Interviewer: The target is a MarR family transcriptional regulator, with this sequence: MTCNVYGMADRLPQLELGNQLCFALYSASRYAIRAYGPVLAELGLTYPQYLTMLVLWEAQEPRTVGDIGASLHLDSGTLTPLLKRLEDLGLADRTRDPADERRVLVSLTEQGKALRAQAADVPQRVFQRYGIDIPTALRLIGELTTIVDSLRTA

The starting minibinder is: GLEKEIIELLKKFFPGDDSDAVKKNLSAAEEYLKKKSDEEQKLILEFVKKRKERGADGFSVMWQVAKILVHAKSPEEVKKMADKFLQ

Structure prediction before any mutation:
Amino acid sequence: MTCNVYGMADRLPQLELGNQLCFALYSASRYAIRAYGPVLAELGLTYPQYLTMLVLWEAQEPRTVGDIGASLHLDSGTLTPLLKRLEDLGLADRTRDPADERRVLVSLTEQGKALRAQAADVPQRVFQRYGIDIPTALRLIGELTTIVDSLRTA
Amino acid sequence: GLEKEIIELLKKFFPGDDSDAVKKNLSAAEEYLKKKSDEEQKLILEFVKKRKERGADGFSVMWQVAKILVHAKSPEEVKKMADKFLQ
Repeated sequence: MTCNVYGMADRLPQLELGNQLCFALYSASRYAIRAYGPVLAELGLTYPQYLTMLVLWEAQEPRTVGDIGASLHLDSGTLTPLLKRLEDLGLADRTRDPADERRVLVSLTEQGKALRAQAADVPQRVFQRYGIDIPTALRLIGELTTIVDSLRTA
Repeated sequence: GLEKEIIELLKKFFPGDDSDAVKKNLSAAEEYLKKKSDEEQKLILEFVKKRKERGADGFSVMWQVAKILVHAKSPEEVKKMADKFLQ
């Protein structure tokens, strides 16, 4: 039995920082988001706004606020200010769903559609800083998605 | 097999680019390609040729090839994914 400088006996590997999956996730997320800052500034977007635009650019039709929130794992309290800012920037419009007045539809403006081309190189510019290859990134995305799904349903 | 031919064609999407990022992606793709059947490799080569003919962006093609390499489990799945990406 050995003690550290505080007199605590025996190592507990489960309490070592290097063994914390949660810290690895926290650190990777923080640094990944920071890497977008300079690149997204050229587009006038924050990172959450960029993610919202990705959802809208992929859509073949207007999406409800609820559907966008589900895609981004965001509640309406977080999503509403993001959508309002995108509307103020002239990139998106919010309209009432004519088939169900309780729902709000979000669509791209012509300016929002045009921004897609200007954003086309963002993923490559940021990804090259991650220092991993694309096949590794694809496997990692799969594993992280599994974790998120498990935690969302708990 | 066709893995070297596919890699040389992929390099043509990044002319003059000797960056570590491009090299790392090409090396990883080659490792995955060695594990694919001759039929799968032929389908992937045809896909990359069509992407090149249509002037596709290199990063986009690398991403699409990587998705096929990582996720497709048979020549039929390679064909299905490639056709989807060509739409």

Designer: All structures and effects on binding discussed here are computed predictions, not measurements.

Interviewer: In binder helix 2, Asn25 lies against the target's Asp133 and Ile134 and hydrogen-bonds to the Ile134 backbone. Might N25G be expected to bind more poorly than our reference, the starting design?

Designer: Yes, far more poorly, and the mutant cannot be placed reliably on the target. Glycine has no side chain to make that bond and tends to loosen helices, so both effects may contribute.

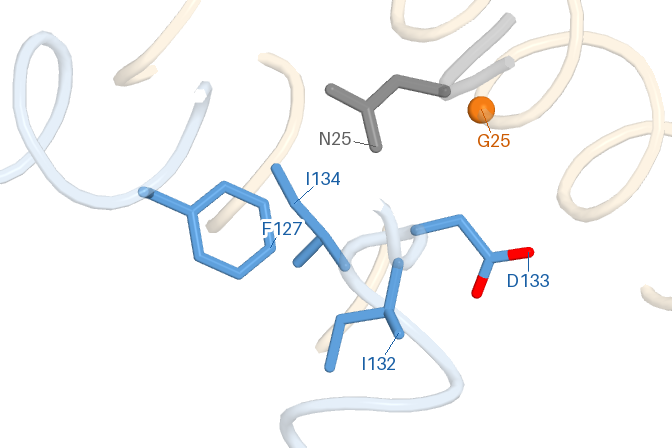
N25G near the target's Phe127, Ile132, Asp133 and Ile134, with the old side chain gray, the new one orange and target residues blue. Each close-up shows one of several predicted models, with close polar atoms joined by dashes; the text follows the consensus of the predictions, so the two can differ.

Interviewer: In binder helix 4, Phe59 rests on the target's Pro123, Gln124 and Phe127. Is binding preserved with F59S?

Designer: No, predicted binding is reduced. Ser59 makes no lasting contact, and the binder's Asn25 also slips off Asp133. A small polar group probably cannot cover this largely nonpolar patch.

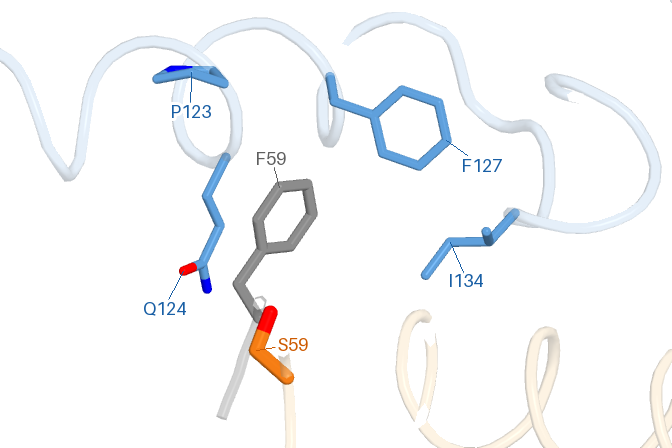
F59S beside the target's Pro123, Gln124 and Phe127.

Interviewer: Now F59L at that same position, plus F14Y in a binder loop with no stable target contact. Is this a better binder than the reference?

Designer: No, it is predicted to be poorer. Leu59 keeps only Gln124. The binder's Lys24 also loses its packing against Ile132 and Asp133, and its Trp63 loses Phe127. Tyr14 stays uninvolved. Together with the serine result, this suggests position 59 needs the ring's breadth, though F14Y may contribute.

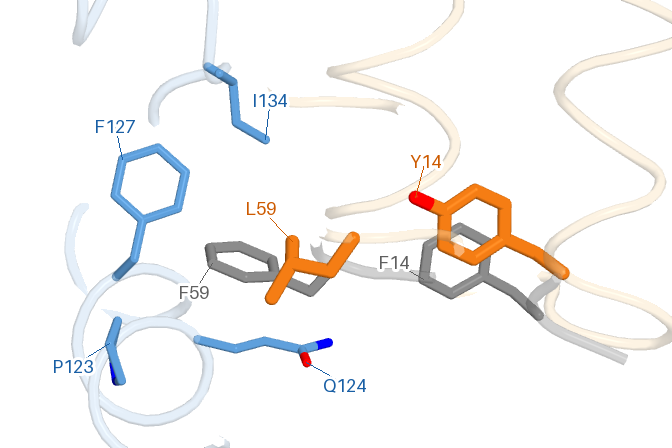
F59L and F14Y, with the target's Pro123, Gln124 and Phe127.

Interviewer: The binder's Lys24 hydrogen-bonds to the backbone of target Gly131 and leans on Ile132 and Asp133, while its Tyr32 touches Pro135. Should K24M with Y32H be avoided?

Designer: Not necessarily; the pair is predicted to be neutral. Met24 gives up the hydrogen bond but lies along all three loop residues, and His32 still meets Pro135. Packing by a long side chain may make up for the missing bond.

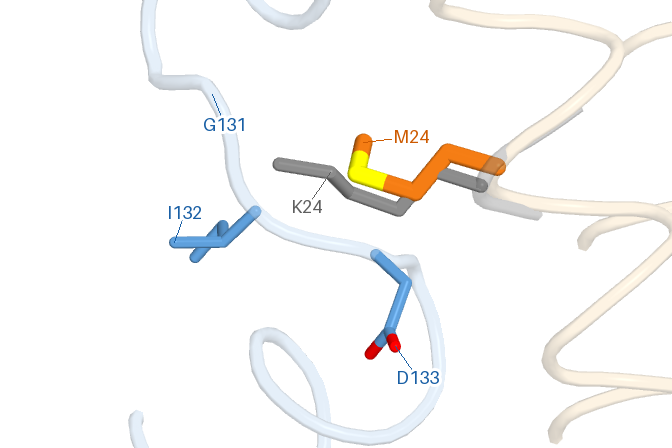
K24M against the target's Gly131, Ile132 and Asp133.

Interviewer: The binder's Tyr32 and Val70 both contact target Pro135, and Val70 also reaches Leu138. After Y32F and V70F, does binding go down?

Designer: Yes, predicted binding falls sharply, with no dependable arrangement for the complex. Phenylalanine may be too bulky for valine's place, but the lost tyrosine hydroxyl could matter too.

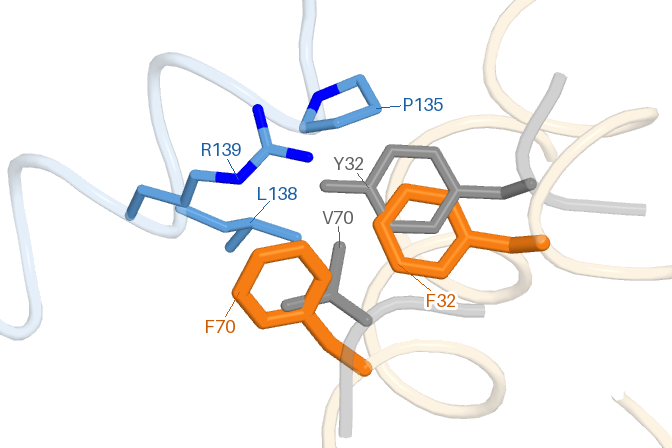
V70F and Y32F near the target's Pro135, Leu138 and Arg139.

Interviewer: The binder's Trp63 spans the target's Phe127, Ile134 and Leu138, and Lys24 holds the Gly131 to Asp133 loop. Is complex formation favoured or disfavoured by K24E with W63V?

Designer: Strongly disfavoured, in the prediction. Glu24 only grazes Gly131 and Asp133, and Val63 retains just Ile134. The binder's Phe59 trades Phe127 for Ile134, and its Val70 picks up Arg139. Repulsion from Asp133 and lost hydrophobic coverage are both plausible causes.

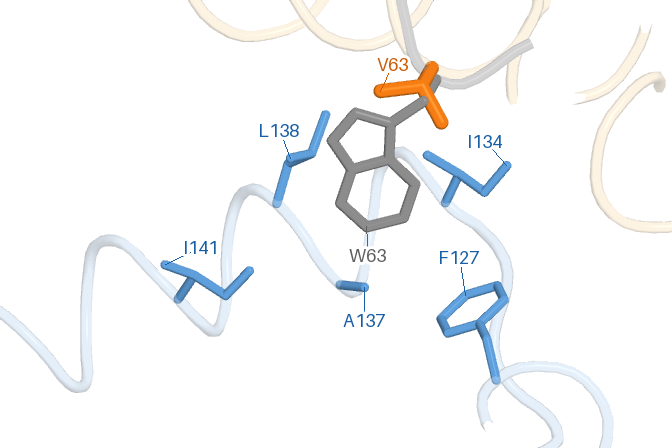
W63V facing the target's Phe127, Ile134 and Leu138.

Interviewer: The binder's Ala28 sits against target Asp133 and Pro135. Might A28K be expected to bind more poorly?

Designer: Yes, poorer binding is expected. Lys28 keeps both neighbours, and the binder's Phe59 gains Ile134, so the contacts don't explain the drop. Perhaps the space is too tight for lysine, despite the attractive negative charge nearby.

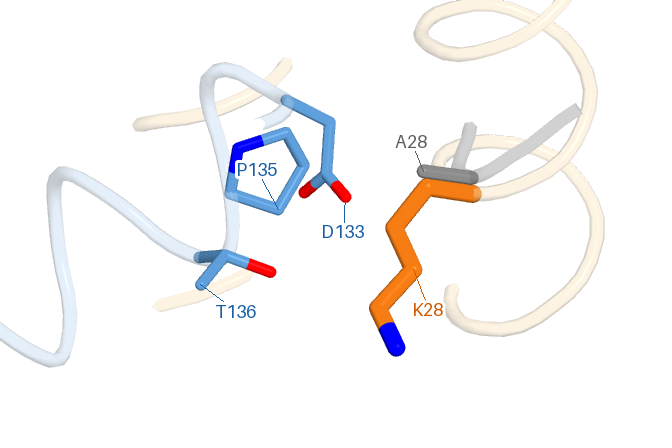
A28K beside the target's Asp133 and Pro135.

Interviewer: The binder's Asn25 bonds to the backbone of target Ile134, a residue its Met62 just brushes. Is binding preserved with N25Y and M62F?

Designer: No, it is predicted to be greatly reduced, and the binder finds no convincing position. Tyrosine probably cannot reproduce asparagine's short-range bond, and two new rings may crowd Ile134. The edits can't be separated here.

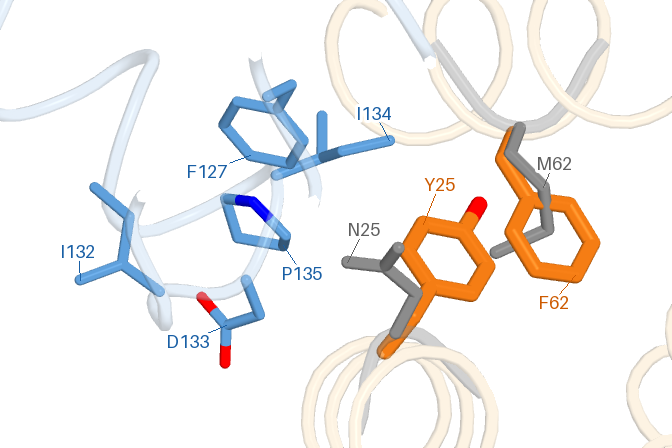
N25Y and M62F around the target's Asp133, Ile134 and Pro135.

Interviewer: The binder's Ala66 nestles against target Ile134 and Pro135. Does A66E make a better binder than the reference?

Designer: No, a poorer one is predicted. Glu66 keeps both contacts, while the binder's Met62 settles onto Ile134 and its Trp63 reaches Ile141. Despite the added contact, holding a charge against nonpolar residues is probably costly.

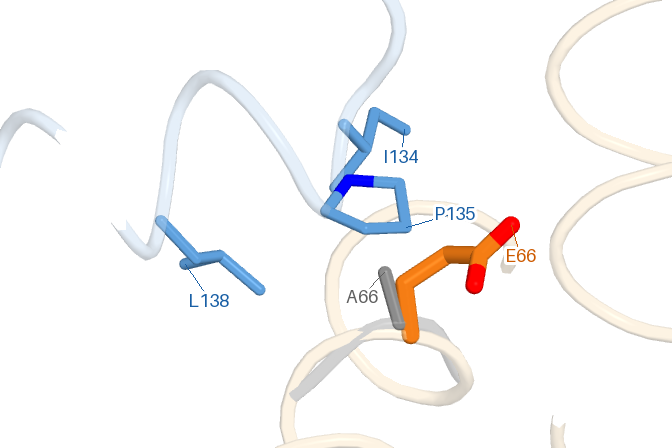
A66E by the target's Ile134, Pro135 and Leu138.

Interviewer: Should F14H with V70N be avoided? The binder's Phe14 is off the interface, and Val70 rests on target Pro135 and Leu138.

Designer: Yes, predicted binding drops steeply, leaving the docking uncertain. A polar amide likely suits those nonpolar partners poorly, though His14 might also disturb the binder's own fold.

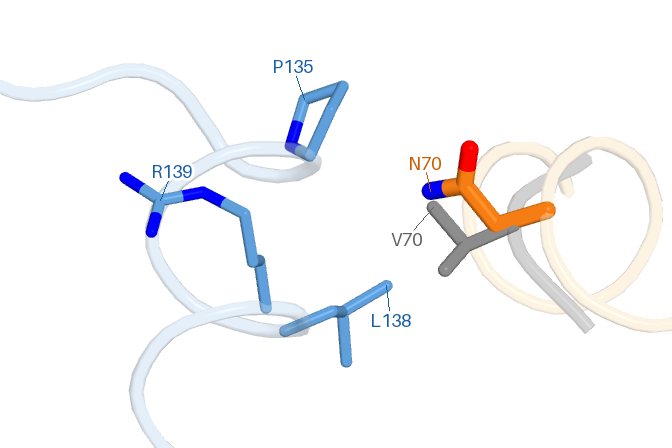
V70N near the target's Pro135, Leu138 and Arg139.

Interviewer: Back to the binder's Lys24, bonded to target Gly131 and lying on Ile132 and Asp133. After K24R, does binding go down?

Designer: No, it is predicted to go up, and this mutant becomes the reference. Arg24 keeps the backbone bond and both contacts, and also presses against Gly131. Its broad guanidinium group seems to offer bonding and packing together, with a charge that suits Asp133.

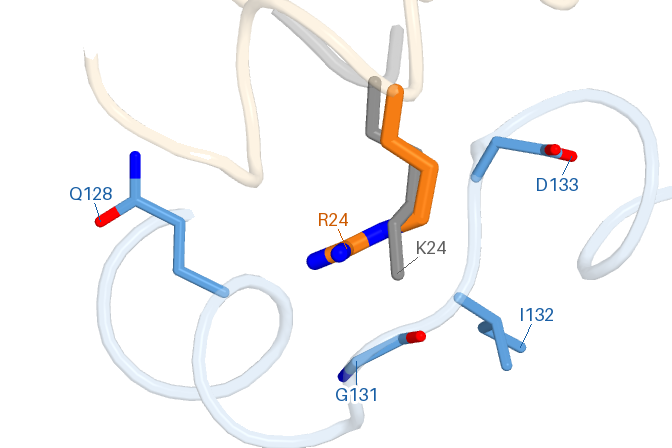
K24R along the target's Gly131, Ile132 and Asp133.

Interviewer: Ser27, in binder helix 2, has no consistent target partner. Is complex formation favoured or disfavoured by S27A?

Designer: Neither, by the prediction. Ala27 stays clear of the target too, which likely explains the tolerance. The reference keeps serine.

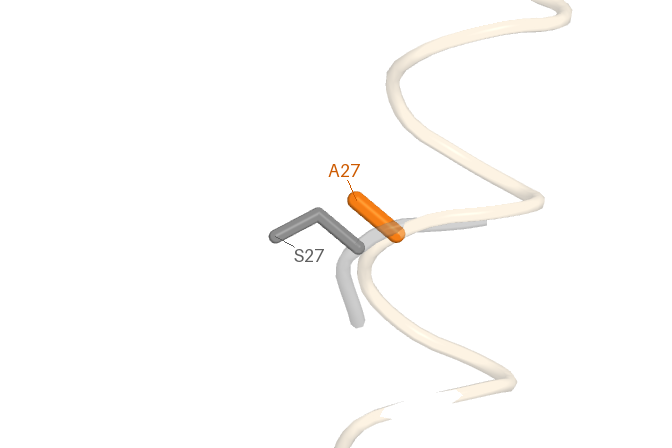
S27A, with no target residue close enough to draw.

Interviewer: The binder's Met62 makes only glancing contact with target Ile134. Might M62K be expected to bind more poorly?

Designer: Yes, much poorer binding is expected. Lys62 skims Ile134 just as lightly, so target contacts don't account for it. A charge here may disrupt hydrophobic packing within the binder or beside the interface.

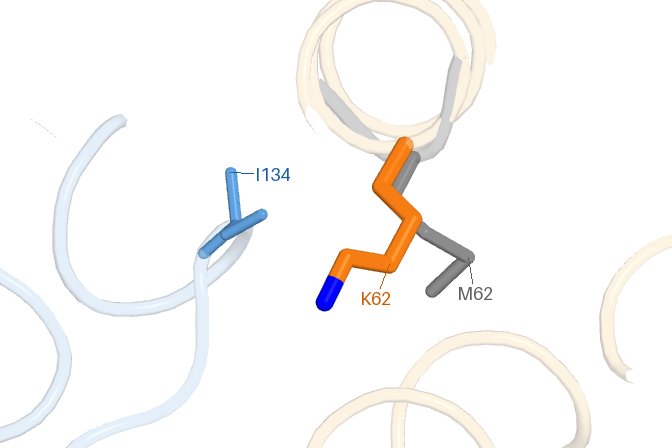
M62K next to the target's Ile134.

Interviewer: The binder's Trp63 covers target Phe127, Ile134 and Leu138. Is binding preserved with W63G alone?

Designer: No, predicted binding is severely reduced, and no trustworthy complex emerges. Removing the indole presumably leaves that hydrophobic surface uncovered, consistent with the valine mutant, and glycine may also weaken helix 4.

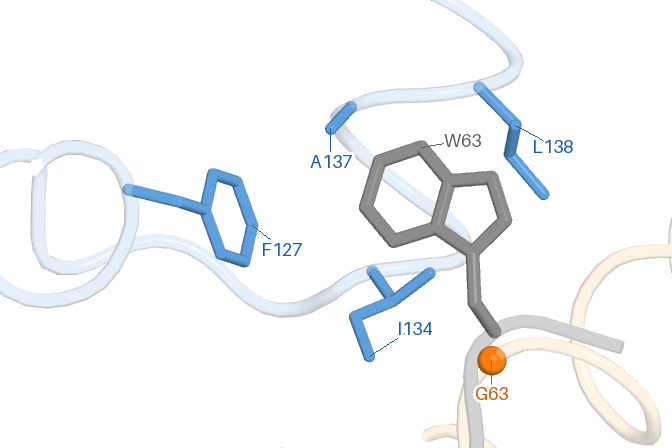
W63G opposite the target's Phe127, Ile134 and Leu138.

Interviewer: The binder's Ala21 hardly reaches target Gln128, while Ala66 sits on Ile134 and Pro135. Is A21F with A66S a better binder than the reference?

Designer: Yes, it is predicted to be better, and both edits join K24R in the new reference. Phe21 lies against Phe127 and Gln128, while Ser66 keeps alanine's contacts. The added aromatic packing is a plausible reason, and small, uncharged serine seems to fit where glutamate doesn't, but neither edit is tested alone.

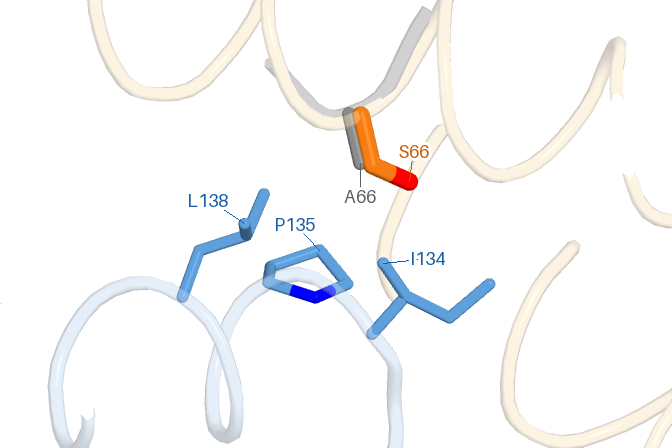
A66S against the target's Ile134 and Pro135.

Interviewer: In this reference, the binder's Met62 rests on target Ile134. Should M62L be avoided?

Designer: Not necessarily; it is predicted to be neutral. Leu62 touches Ile134 more lightly. Given the lysine result, nonpolar character seems to matter more here than close contact. Methionine stays.

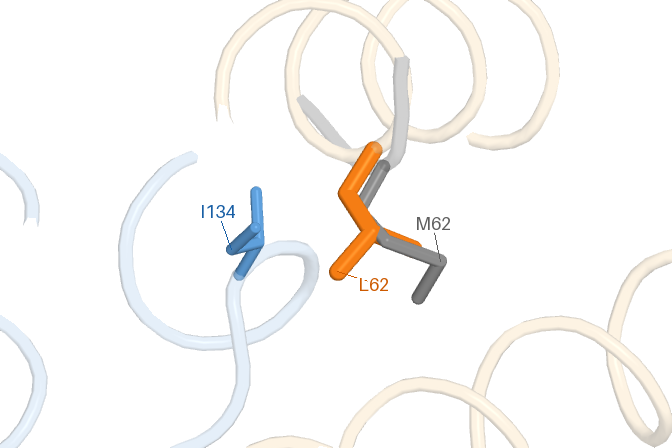
M62L beside the target's Ile134.

Interviewer: Lys42, in binder helix 3, makes no regular contact with the target. After K42E, does binding go down?

Designer: No, predicted binding stays level. Glu42 doesn't engage the target either, so the charge reversal is probably too remote to matter. The reference is unchanged.

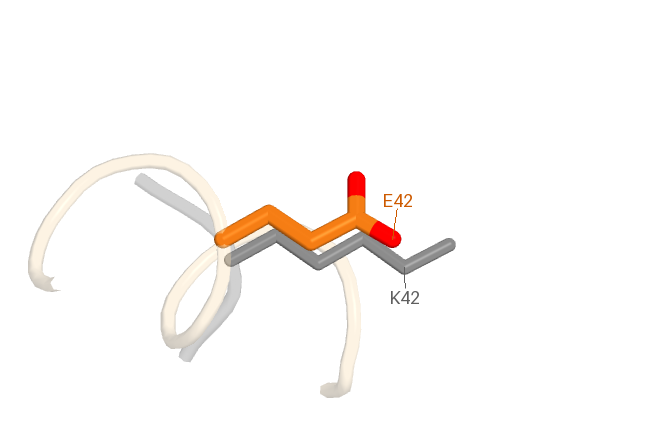
K42E, with no target residue near enough to show.

Interviewer: Asp38, also in binder helix 3, likewise lacks a target partner. Is complex formation favoured or disfavoured by D38P?

Designer: Neither; it is predicted to be about the same, so the edit isn't kept. Pro38 remains off the interface. Proline often breaks helices, but this site is near the helix's start, where it tends to be tolerated.

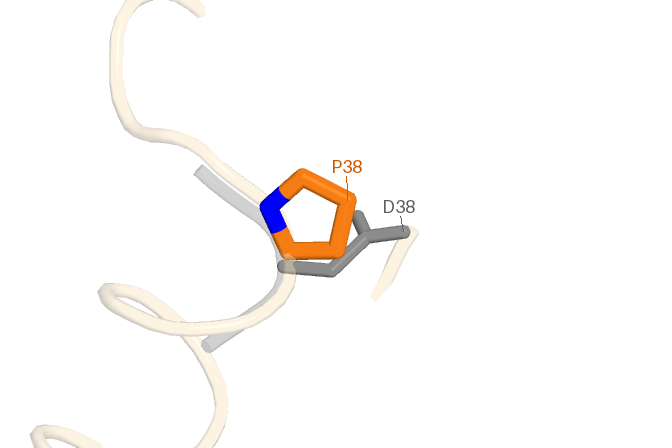
D38P, with no target residue within drawing range.

Interviewer: Which design comes out best overall?

Designer: The one carrying A21F, K24R and A66S. It is predicted to bind better than the start, with a confidently modelled interface. Its sequence is: GLEKEIIELLKKFFPGDDSDFVKRNLSAAEEYLKKKSDEEQKLILEFVKKRKERGADGFSVMWQVSKILVHAKSPEEVKKMADKFLQ

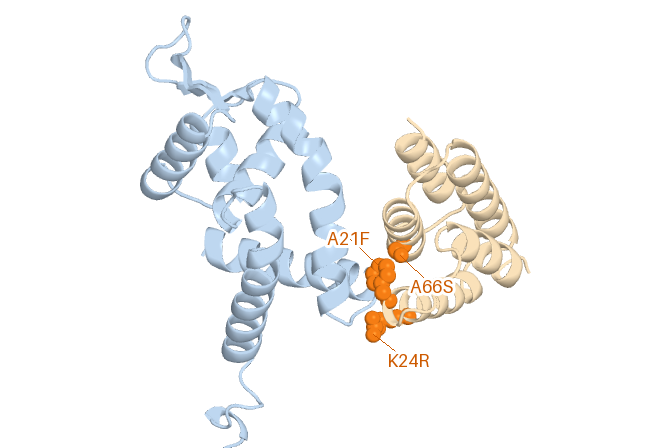
The final complex, with the target pale blue, the binder pale orange and the side chains changed by A21F, K24R and A66S as orange spheres.

Interviewer: What does this target want from a binder?

Designer: The predictions favour two helices covering the target from Pro123 to Arg139. On binder helix 2, they favour Asn25 bonding to the Ile134 backbone, arginine at 24 along the Gly131 to Asp133 loop, and a small residue at 28. Phe21 on target Phe127 looks useful, though it only appears with Ser66. Tyr32 meets Pro135 and, in the final model, hydrogen-bonds to Arg139.

On binder helix 4, they favour large aromatics, Phe59 and Trp63, over the target's Pro123, Phe127, Ile134 and Leu138. Methionine or leucine suits 62, a small uncharged residue suits 66, and Val70 and Lys67 complete the packing around Leu138.

They argue against shrinking those aromatics, removing Asn25, or placing lysine at 28 or 62 or glutamate at 66. Glutamate at 24 and bulky or polar replacements at 70 are also suspect, though only seen in paired edits. The single edits away from the interface, at 27, 38 and 42, make little predicted difference.